Designing an Antibody Fv Against a Winged Helix-Turn-Helix Protein

The target is a winged helix-turn-helix domain-containing protein from Desulfosarcina.

Target sequence: MQSEPDKKIALKQLRQERRQSIKKATAAMKAQRKTIKAIEASLSNGAATVPEIAVRAGIPTDEALWFIATMKKYGQVVEEGKDGGYYRYTSIHAEAEDKKTGDRP

Starting heavy chain (HC) and light chain (LC) variable domains, each numbered sequentially: VH: EVQLVESGGGLVQPGGSLRLSCAASGFTVSDYNMNWVRQAPGKGLEWVSYISANTGNPYYADSVKGRFTISRDNAKNSLYLQMNSLRAEDTAVYYCARALGGKYNPFYSAILAYWGQGTLVTVSS VL: DIVMTQSPLSLPVTPGEPASISCRSSQSLQFSKGKYLLDWYLQKPGQSPQLLIYLASNRASGVPDRFSGSGSGTDFTLKISRVEAEDVGVYYCMQSLNYYTFGQGTRLEIK

Modelled complex:
């Protein structure tokens, strides 16, 4: 039904959409890795509750909750007692990271 | 001395776009959580977006999610807000705000200690 | 979402008298023992907002000691022991436990 030029335009549009989808997926994976790293760093000095983790990592509390729940499911963190109404969490395999606070006041 | 200077406000049609800039001096923009907060004429303050110092990830209020993009340029020491698909309810003075803390003192990362003078965005037919 | 409710919304005060502003959140703002993600901002007429009180009770640099913050959990109070003419403006509380939400504002006016 469509002519050869119409098929060529449609194929070009599909390729552009695929490239944008790949870019979005790559950016999402990088953001997830950064969030996991920030959460692990927040636990390097000891167990913490989800709100404490969120403050230390500089992320919203609901995001910290989602990542902690996922990390617990896959054995990367464990519950370690309670602090009031919140569980405290600790990392299973986190090395003690040298958290460079900087020499800056 | 910490300074924040917003620019890029103006009159725009509904559905249009604007890019706001915030030039920062006296600190490194990537060391702190950086925020946009807006105030509609005669109304209260509404948080719009922040970018995390620690992760570089952006966060948005539901009212702007999918339409606005926060970013920073470390070489220019500047914060940006790309606003697309603008609506009449986006009419406001937009403030750039720096947190008291961020990368090095995260307990203070949500305390909006420094504010610019604001830039007015008017979305009107 | 965390809802922030201020009371009163309008507060006429005679100079030299005390003033009290209430801020209530729909859920606890505690992030650590004894620490709450609740801040107070003042916007004077024609000016940008300025930080007044952070983490419920700490005065920001340069804020006079007639301003004090208190509260815990879901209930927070800003007090001005003796209102001065320069205190006129709109006072906002803000939660930062999950994203940021401002209260509606309390307009303090001189009678």
């Amino acid at each position: 039904m469509q002519s050869e030029p119409d098929k060529k335009i449609a194929l070009k549009q599909l390729r552009q959409e695929r490239r944008q989808s790949i870019k979005k997926a790559t950016a999402a994976m990088k953001a997830q890795r950064k969030t996991i790293k920030a959460i692990e760093a927040s636990l390097s000095n000891g167990a913490a509750t989800v709100p404490e983790i969120a403050v230390r990592a500089g992320i919203p509390t609901d995001e910290a909750l989602w990542f902690i729940a996922t990390m617990k499911k896959y054995g990367q963190v464990v519950e370690e007692g309670k602090d009031g109404g919140y569980y405290r969490y600790t990392s299973i395999h986190a090395e003690a990271e040298d958290k460079k606070t900087g020499d800056r006041p | 001395e910490v300074q924040l200077v917003e620019s890029g406000g103006g009159l725009v049609q509904p559905g249009g776009s604007l890019r706001l800039s915030c030039a920062a001096s006296g600190f490194t923009v990537s060391d702190y959580n950086m925020n946009w907060v807006r105030q509609a004429p005669g109304k209260g303050l509404e948080w719009v977006s922040y970018i995390s110092a620690n992760t570089g990830n952006p966060y948005y209020a539901d009212s702007v999610k999918g339409r606005f993009t926060i970013s920073r340029d470390n070489a220019k020491n500047s914060l940006y807000l790309q606003m697309n698909s603008l609506r009449a309810e986006d009419t406001a003075v937009y403030y750039c705000a720096r947190a008291l803390g961020g990368k090095y003192n995260p307990f203070y990362s949500a305390i909006l200690a420094y504010w610019g003078q604001g830039t007015l965005v008017t979305v009107s037919s | 979402d965390i809802v922030m409710t201020q009371s009163p919304l309008s507060l006429p005060v005679t100079p030299g008298e005390p003033a009290s502003i209430s801020c209530r959140s729909s859920q606890s703002l505690q992030f650590s023992k004894g620490k709450y993600l609740l801040d107070w901002y003042l916007q004077k007429p024609g000016q940008s907002p300025q930080l007044l009180i952070y983490l419920a009770s700490n005065r920001a640099s340069g804020v006079p000691d007639r301003f004090s913050g208190s509260g815990s959990g879901t209930d927070f109070t800003l007090k001005i022991s003796r209102v001065e003419a320069e205190d006129v403006g709109v006072y906002y509380c803000m939660q930062s436990l999950n994203y940021y939400t401002f209260g509606q504002g309390t307009r303090l006016e001189i009678k």

Every structure and binding outcome here comes from computation, not measurement.

HC S52D replaces a CDR-H2 serine that hydrogen-bonds to the backbone of target Gly58. Is this mutant a gain, a loss or neutral for binding?

A large predicted loss, so the starting sequence remains the working design. The mutant cannot be placed reliably on the target. Aspartate is charged and cannot donate a hydrogen bond as serine does, so it probably sits poorly against backbone carbonyls.

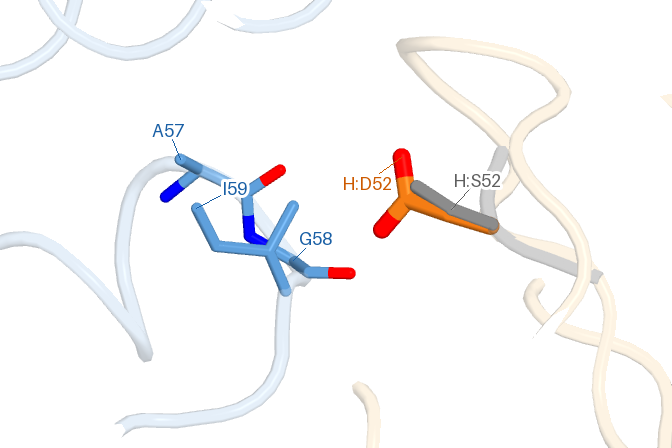
HC S52D is overlaid on the working design's pose, with the old side chain gray, the new one orange, and target Ala57, Gly58 and Ile59 blue. These views use one predicted model apiece and draw its polar contacts as dashes; the text goes by what most predictions agree on, which may be fewer bonds.

HC Y59R replaces a CDR-H2 tyrosine that lies against target Ile59, Pro60 and Glu63 and hydrogen-bonds to that glutamate. Would this mutant be a stronger or a weaker candidate?

Far weaker, the prediction suggests, and tyrosine stays. No dependable binding arrangement emerges. Arginine could in principle pair with glutamate, but it likely cannot substitute for the ring's broad packing surface.

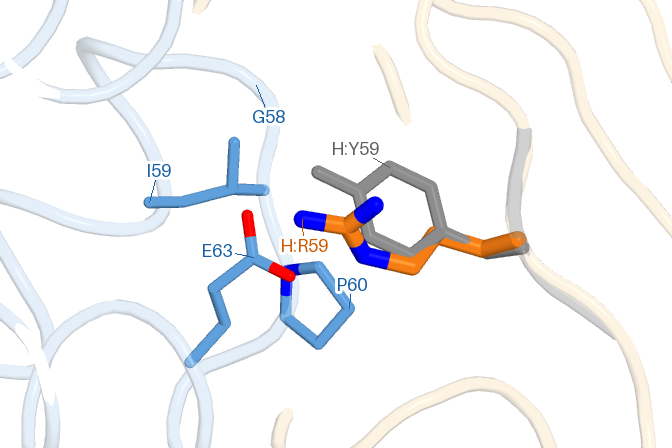
HC Y59R is overlaid on the working design's pose beside target Ile59, Pro60 and Glu63.

HC N57A shortens a CDR-H2 asparagine that rests on target Ala31 and hydrogen-bonds to its backbone and to target Thr35. Could this weaken the interaction?

Unlikely; predicted binding stays similar, and the replacement is not kept. Alanine only grazes target Ala31. The bonds from HC Asn54 to target Arg56 and HC Tyr59 to target Glu63 also disappear, while HC Tyr50 gains packing on target Pro60. The lost bonds may be worth little more than bonds to water.

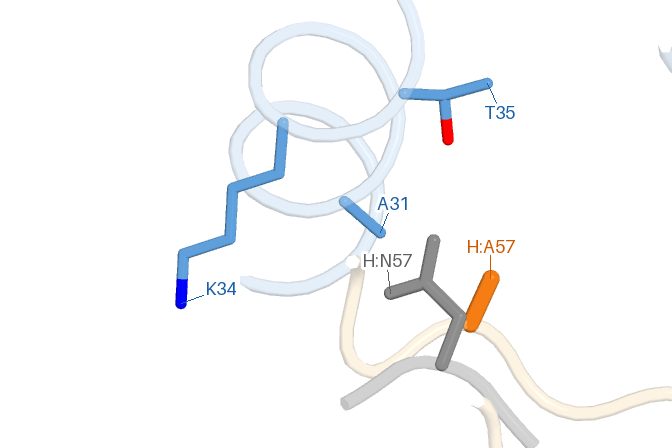
HC N57A appears with target Ala31, Lys34 and Thr35.

HC N54F and HC Y104F come together. The asparagine, in CDR-H2, hydrogen-bonds to the backbone of target Arg56 and Ala57, while the CDR-H3 tyrosine has no lasting target contact. Is the pair a gain, a loss or neutral?

A predicted gain, and both replacements enter the working design. HC Phe54 lies against target Ala57, while HC Phe104 still lacks a steady contact. Covering this helix end with a nonpolar ring may help, but neither replacement is tested alone.

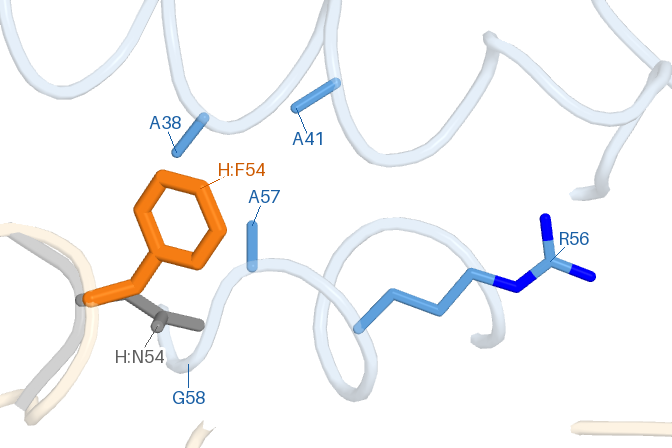
HC N54F is shown near target Ala38, Arg56, Ala57 and Gly58.

HC F104G removes that CDR-H3 ring, which has no steady partner on the target. Would this make a stronger or a weaker candidate?

Stronger, by the prediction, so glycine is carried forward. It makes no lasting contact either, though HC Ser52 gains a hydrogen bond to the backbone of target Ala57. Direct contacts do not explain the gain; glycine may let the loop settle more favorably.

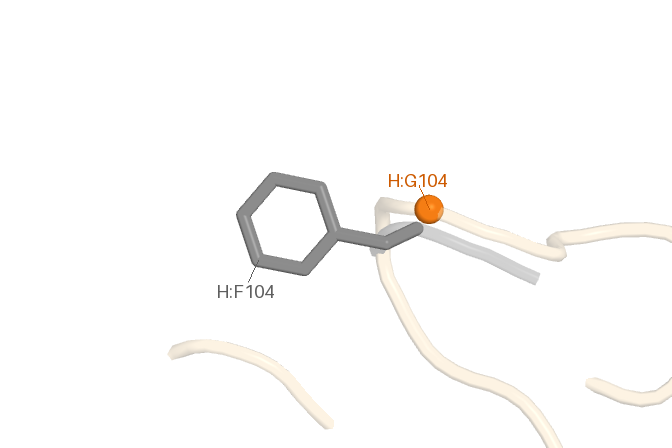
HC F104G is shown with no target residue close enough to draw.

HC T55G removes a CDR-H2 side chain resting on target Lys34. Alongside it, LC F31Y adds a hydroxyl to a CDR-L1 residue that packs against target Pro51 and Val55 and bonds through its backbone to target Thr49. Could the pair weaken the interaction?

Yes, predicted binding falls sharply, and neither is kept. HC Gly55 bonds to target Lys34 through its backbone, while LC Tyr31 keeps target Thr49 and Pro51 but trades Val55 for Glu52. Despite new contacts elsewhere, HC Ser52 loses its bonds to target Ala57 and Gly58, and HC Phe54 leaves Gly58. That loosening of CDR-H2 may be the cause, though either replacement could be responsible.

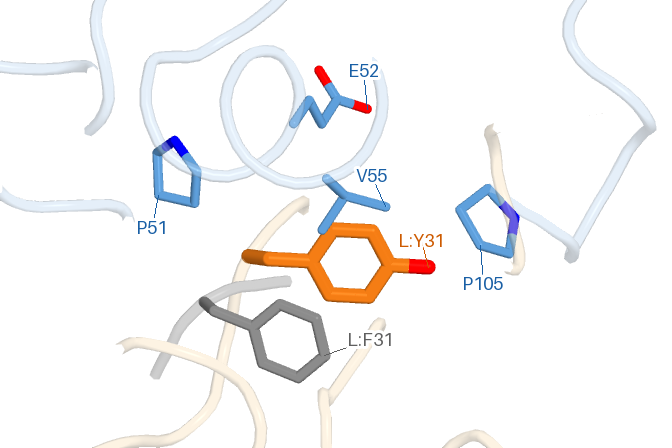
LC F31Y appears with target Pro51, Glu52 and Val55.

HC N57K puts a positive charge in place of the asparagine bonded to target Ala31 and Thr35. Is this a gain, a loss or neutral?

Neutral in the prediction, so asparagine stays. Lysine forms a salt bridge with target Glu63, and HC Ser52 loses its bond to target Ala57. The new charge pair seems merely to balance what is given up.

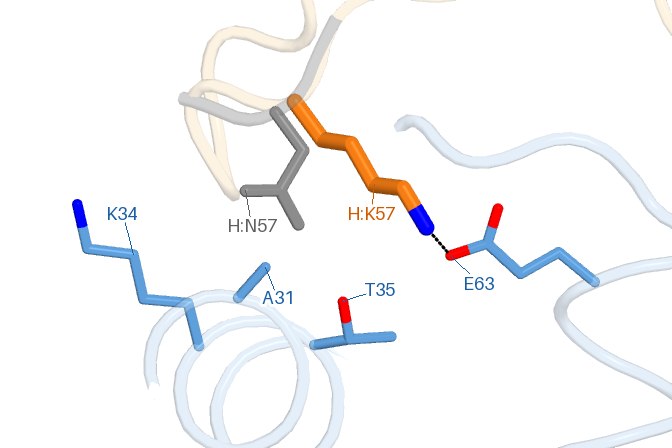
HC N57K is shown with target Ala31, Lys34, Thr35 and Glu63.

HC N105D puts a negative charge at a CDR-H3 position with no persistent target contact. Would this mutant be a stronger or a weaker candidate?

Neither; it is computed to be about equivalent and is not adopted. Aspartate finds no steady partner either, which likely explains the indifference. The bond from HC Ser52 to target Ala57 again vanishes without evident cost, suggesting that it matters little.

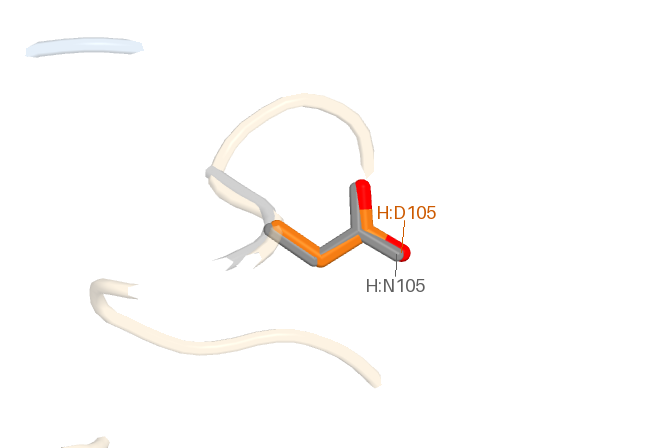
HC N105D appears with no target residue near enough to include.

LC K33N replaces a CDR-L1 lysine that only brushes target Asp83. Could this weaken the interaction?

Unlikely; binding is expected to stay similar, and the working design is unchanged. Asparagine brushes the same residue, so the lysine's charge probably contributes little.

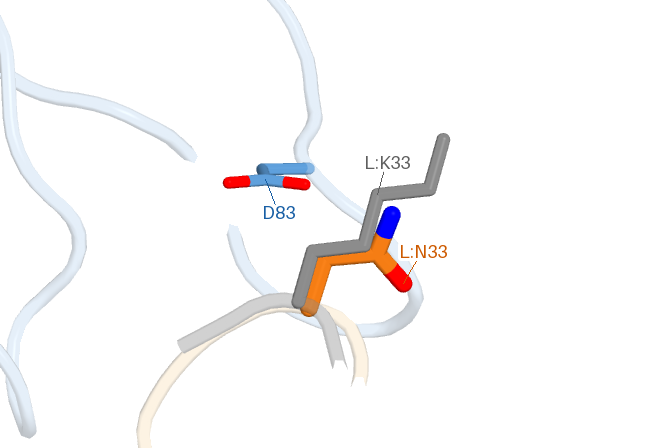
LC K33N is shown beside target Asp83.

HC F107D swaps a CDR-H3 phenylalanine in slight contact with target Val55 for a small acid. Is this a gain, a loss or neutral?

A predicted gain, and it joins the working design. HC Asp107 forms a salt bridge with target Arg56, although LC Phe31 loses its packing against target Val55. A matched charge apparently serves better here than an underused ring.

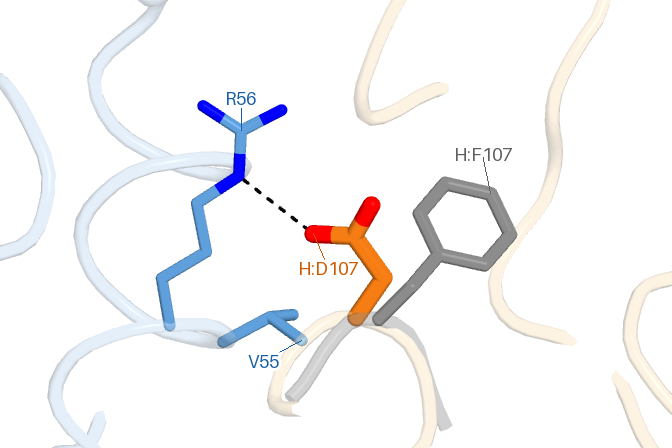
HC F107D appears with target Val55 and Arg56.

HC P106R replaces a CDR-H3 proline lying against target Arg56. Would this mutant be a stronger or a weaker candidate?

Neither; modelled binding is about the same, and proline stays. The new arginine keeps the packing and bonds to the backbone of target Arg56, a residue HC Phe54 now touches too. Repulsion between like charges, or the loss of proline's rigidity, may offset these additions.

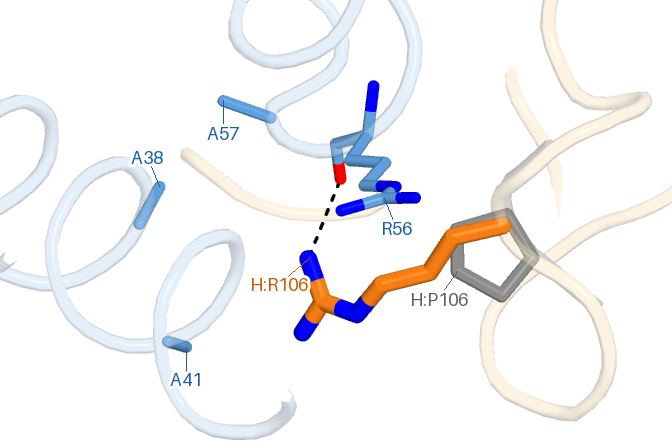
HC P106R is shown near target Ala38, Ala41, Arg56 and Ala57.

HC S52D and HC F54L change the serine bonded to the backbone of target Ala57 and Gly58, and the ring covering those same residues. Could they weaken the interaction?

Yes, the predicted weakening is large, and both are dropped. The modelled complex is too uncertain for its contacts to be read. Since HC S52D does similar damage alone, aspartate is the likely cause; leucine's effect is unknown.

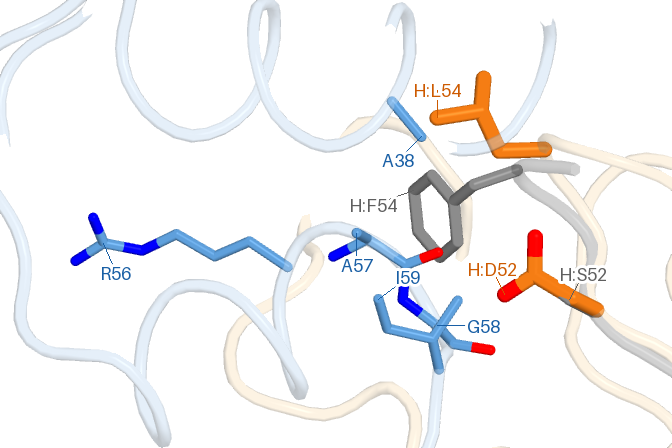
HC S52D and HC F54L are overlaid on the working design's pose near target Arg56, Ala57, Gly58 and Ile59.

HC Y50H replaces a CDR-H2 tyrosine that rests on target Gly58 and bonds to its backbone. With it, LC N98H replaces a CDR-L3 asparagine that packs against target Thr61 and Asp62 and bonds to their backbone. Is the pair a gain, a loss or neutral?

A large predicted loss, so neither is kept. HC His50 retains its hydrogen bond but not its packing, and LC His98 retains only packing against target Asp62. HC Phe54 and Asp107 gain packing on target Arg56, but HC Ser52 and Phe54 let go of target Gly58, and HC Ser109 loses its bond to the backbone of target Val55. A poorer fit along the target backbone probably explains the result, with each replacement's share unresolved.

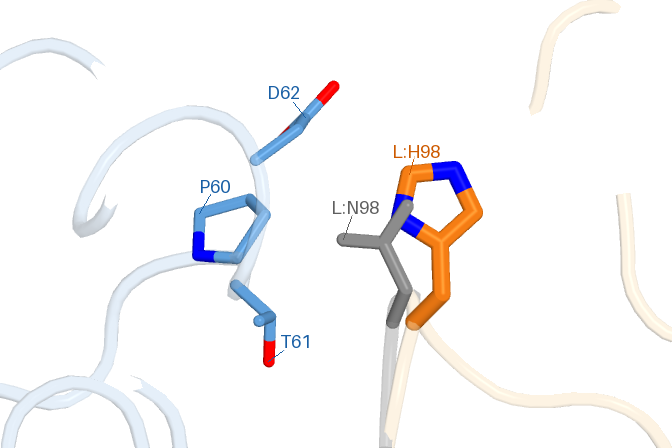
LC N98H appears with target Pro60, Thr61 and Asp62.

HC N57K returns, now with HC Asp107 present, replacing an asparagine that touches target Ala31 and bonds to target Thr35. Would this mutant be a stronger or a weaker candidate?

Neither; predicted binding is about equal, and asparagine remains. Lysine again pairs with target Glu63, while LC Gln30 meets target Gly84 and the LC Lys33 backbone bonds to target Asp83. As alanine also suggests, this position seems tolerant.

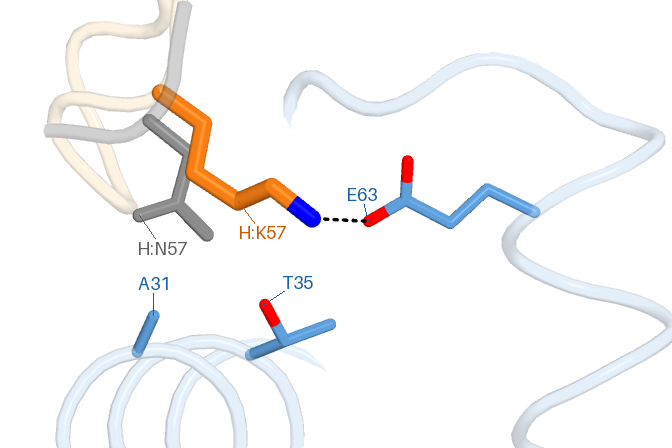
HC N57K is shown beside target Ala31, Thr35 and Glu63.

The best design carries HC N54F, Y104G and F107D, and is predicted to bind far better than the start, with a confidently modelled interface.

Final sequence: VH: EVQLVESGGGLVQPGGSLRLSCAASGFTVSDYNMNWVRQAPGKGLEWVSYISAFTGNPYYADSVKGRFTISRDNAKNSLYLQMNSLRAEDTAVYYCARALGGKGNPDYSAILAYWGQGTLVTVSS VL: DIVMTQSPLSLPVTPGEPASISCRSSQSLQFSKGKYLLDWYLQKPGQSPQLLIYLASNRASGVPDRFSGSGSGTDFTLKISRVEAEDVGVYYCMQSLNYYTFGQGTRLEIK

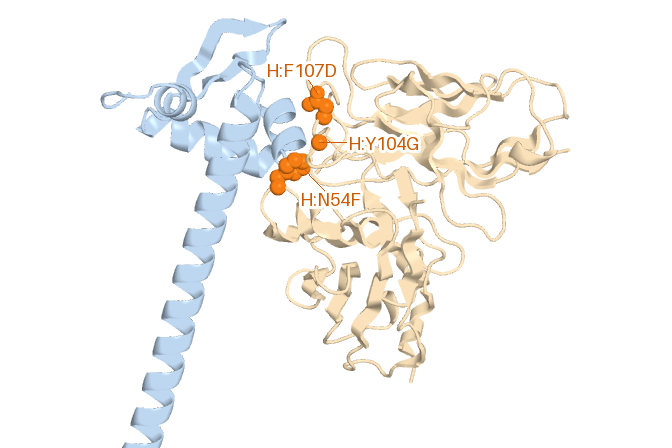
The whole final complex shows the target in pale blue, the binder in pale orange, and side chains that differ from the start as orange spheres.

The predictions favor a binder that closely follows the target from Val55 to Glu63. In CDR-H2, that means a small, neutral hydrogen-bond donor at HC 52 for the backbone of target Gly58, and a tyrosine at HC 59 over target Ile59, Pro60 and Glu63. In CDR-H3, they favor an acid at HC 107 facing target Arg56, and glycine at HC 104.

Paired replacements give less certain support for aromatic rings at HC 50 and 54, threonine at HC 55, phenylalanine at LC 31 over target Pro51, and asparagine at LC 98 for the backbone of target Thr61 and Asp62. HC 57, 105 and 106 and LC 33 tolerate the replacements tried without benefiting. The predictions argue against aspartate at HC 52, arginine at HC 59, and combinations that loosen the hold on target Gly58, even when they add contacts elsewhere.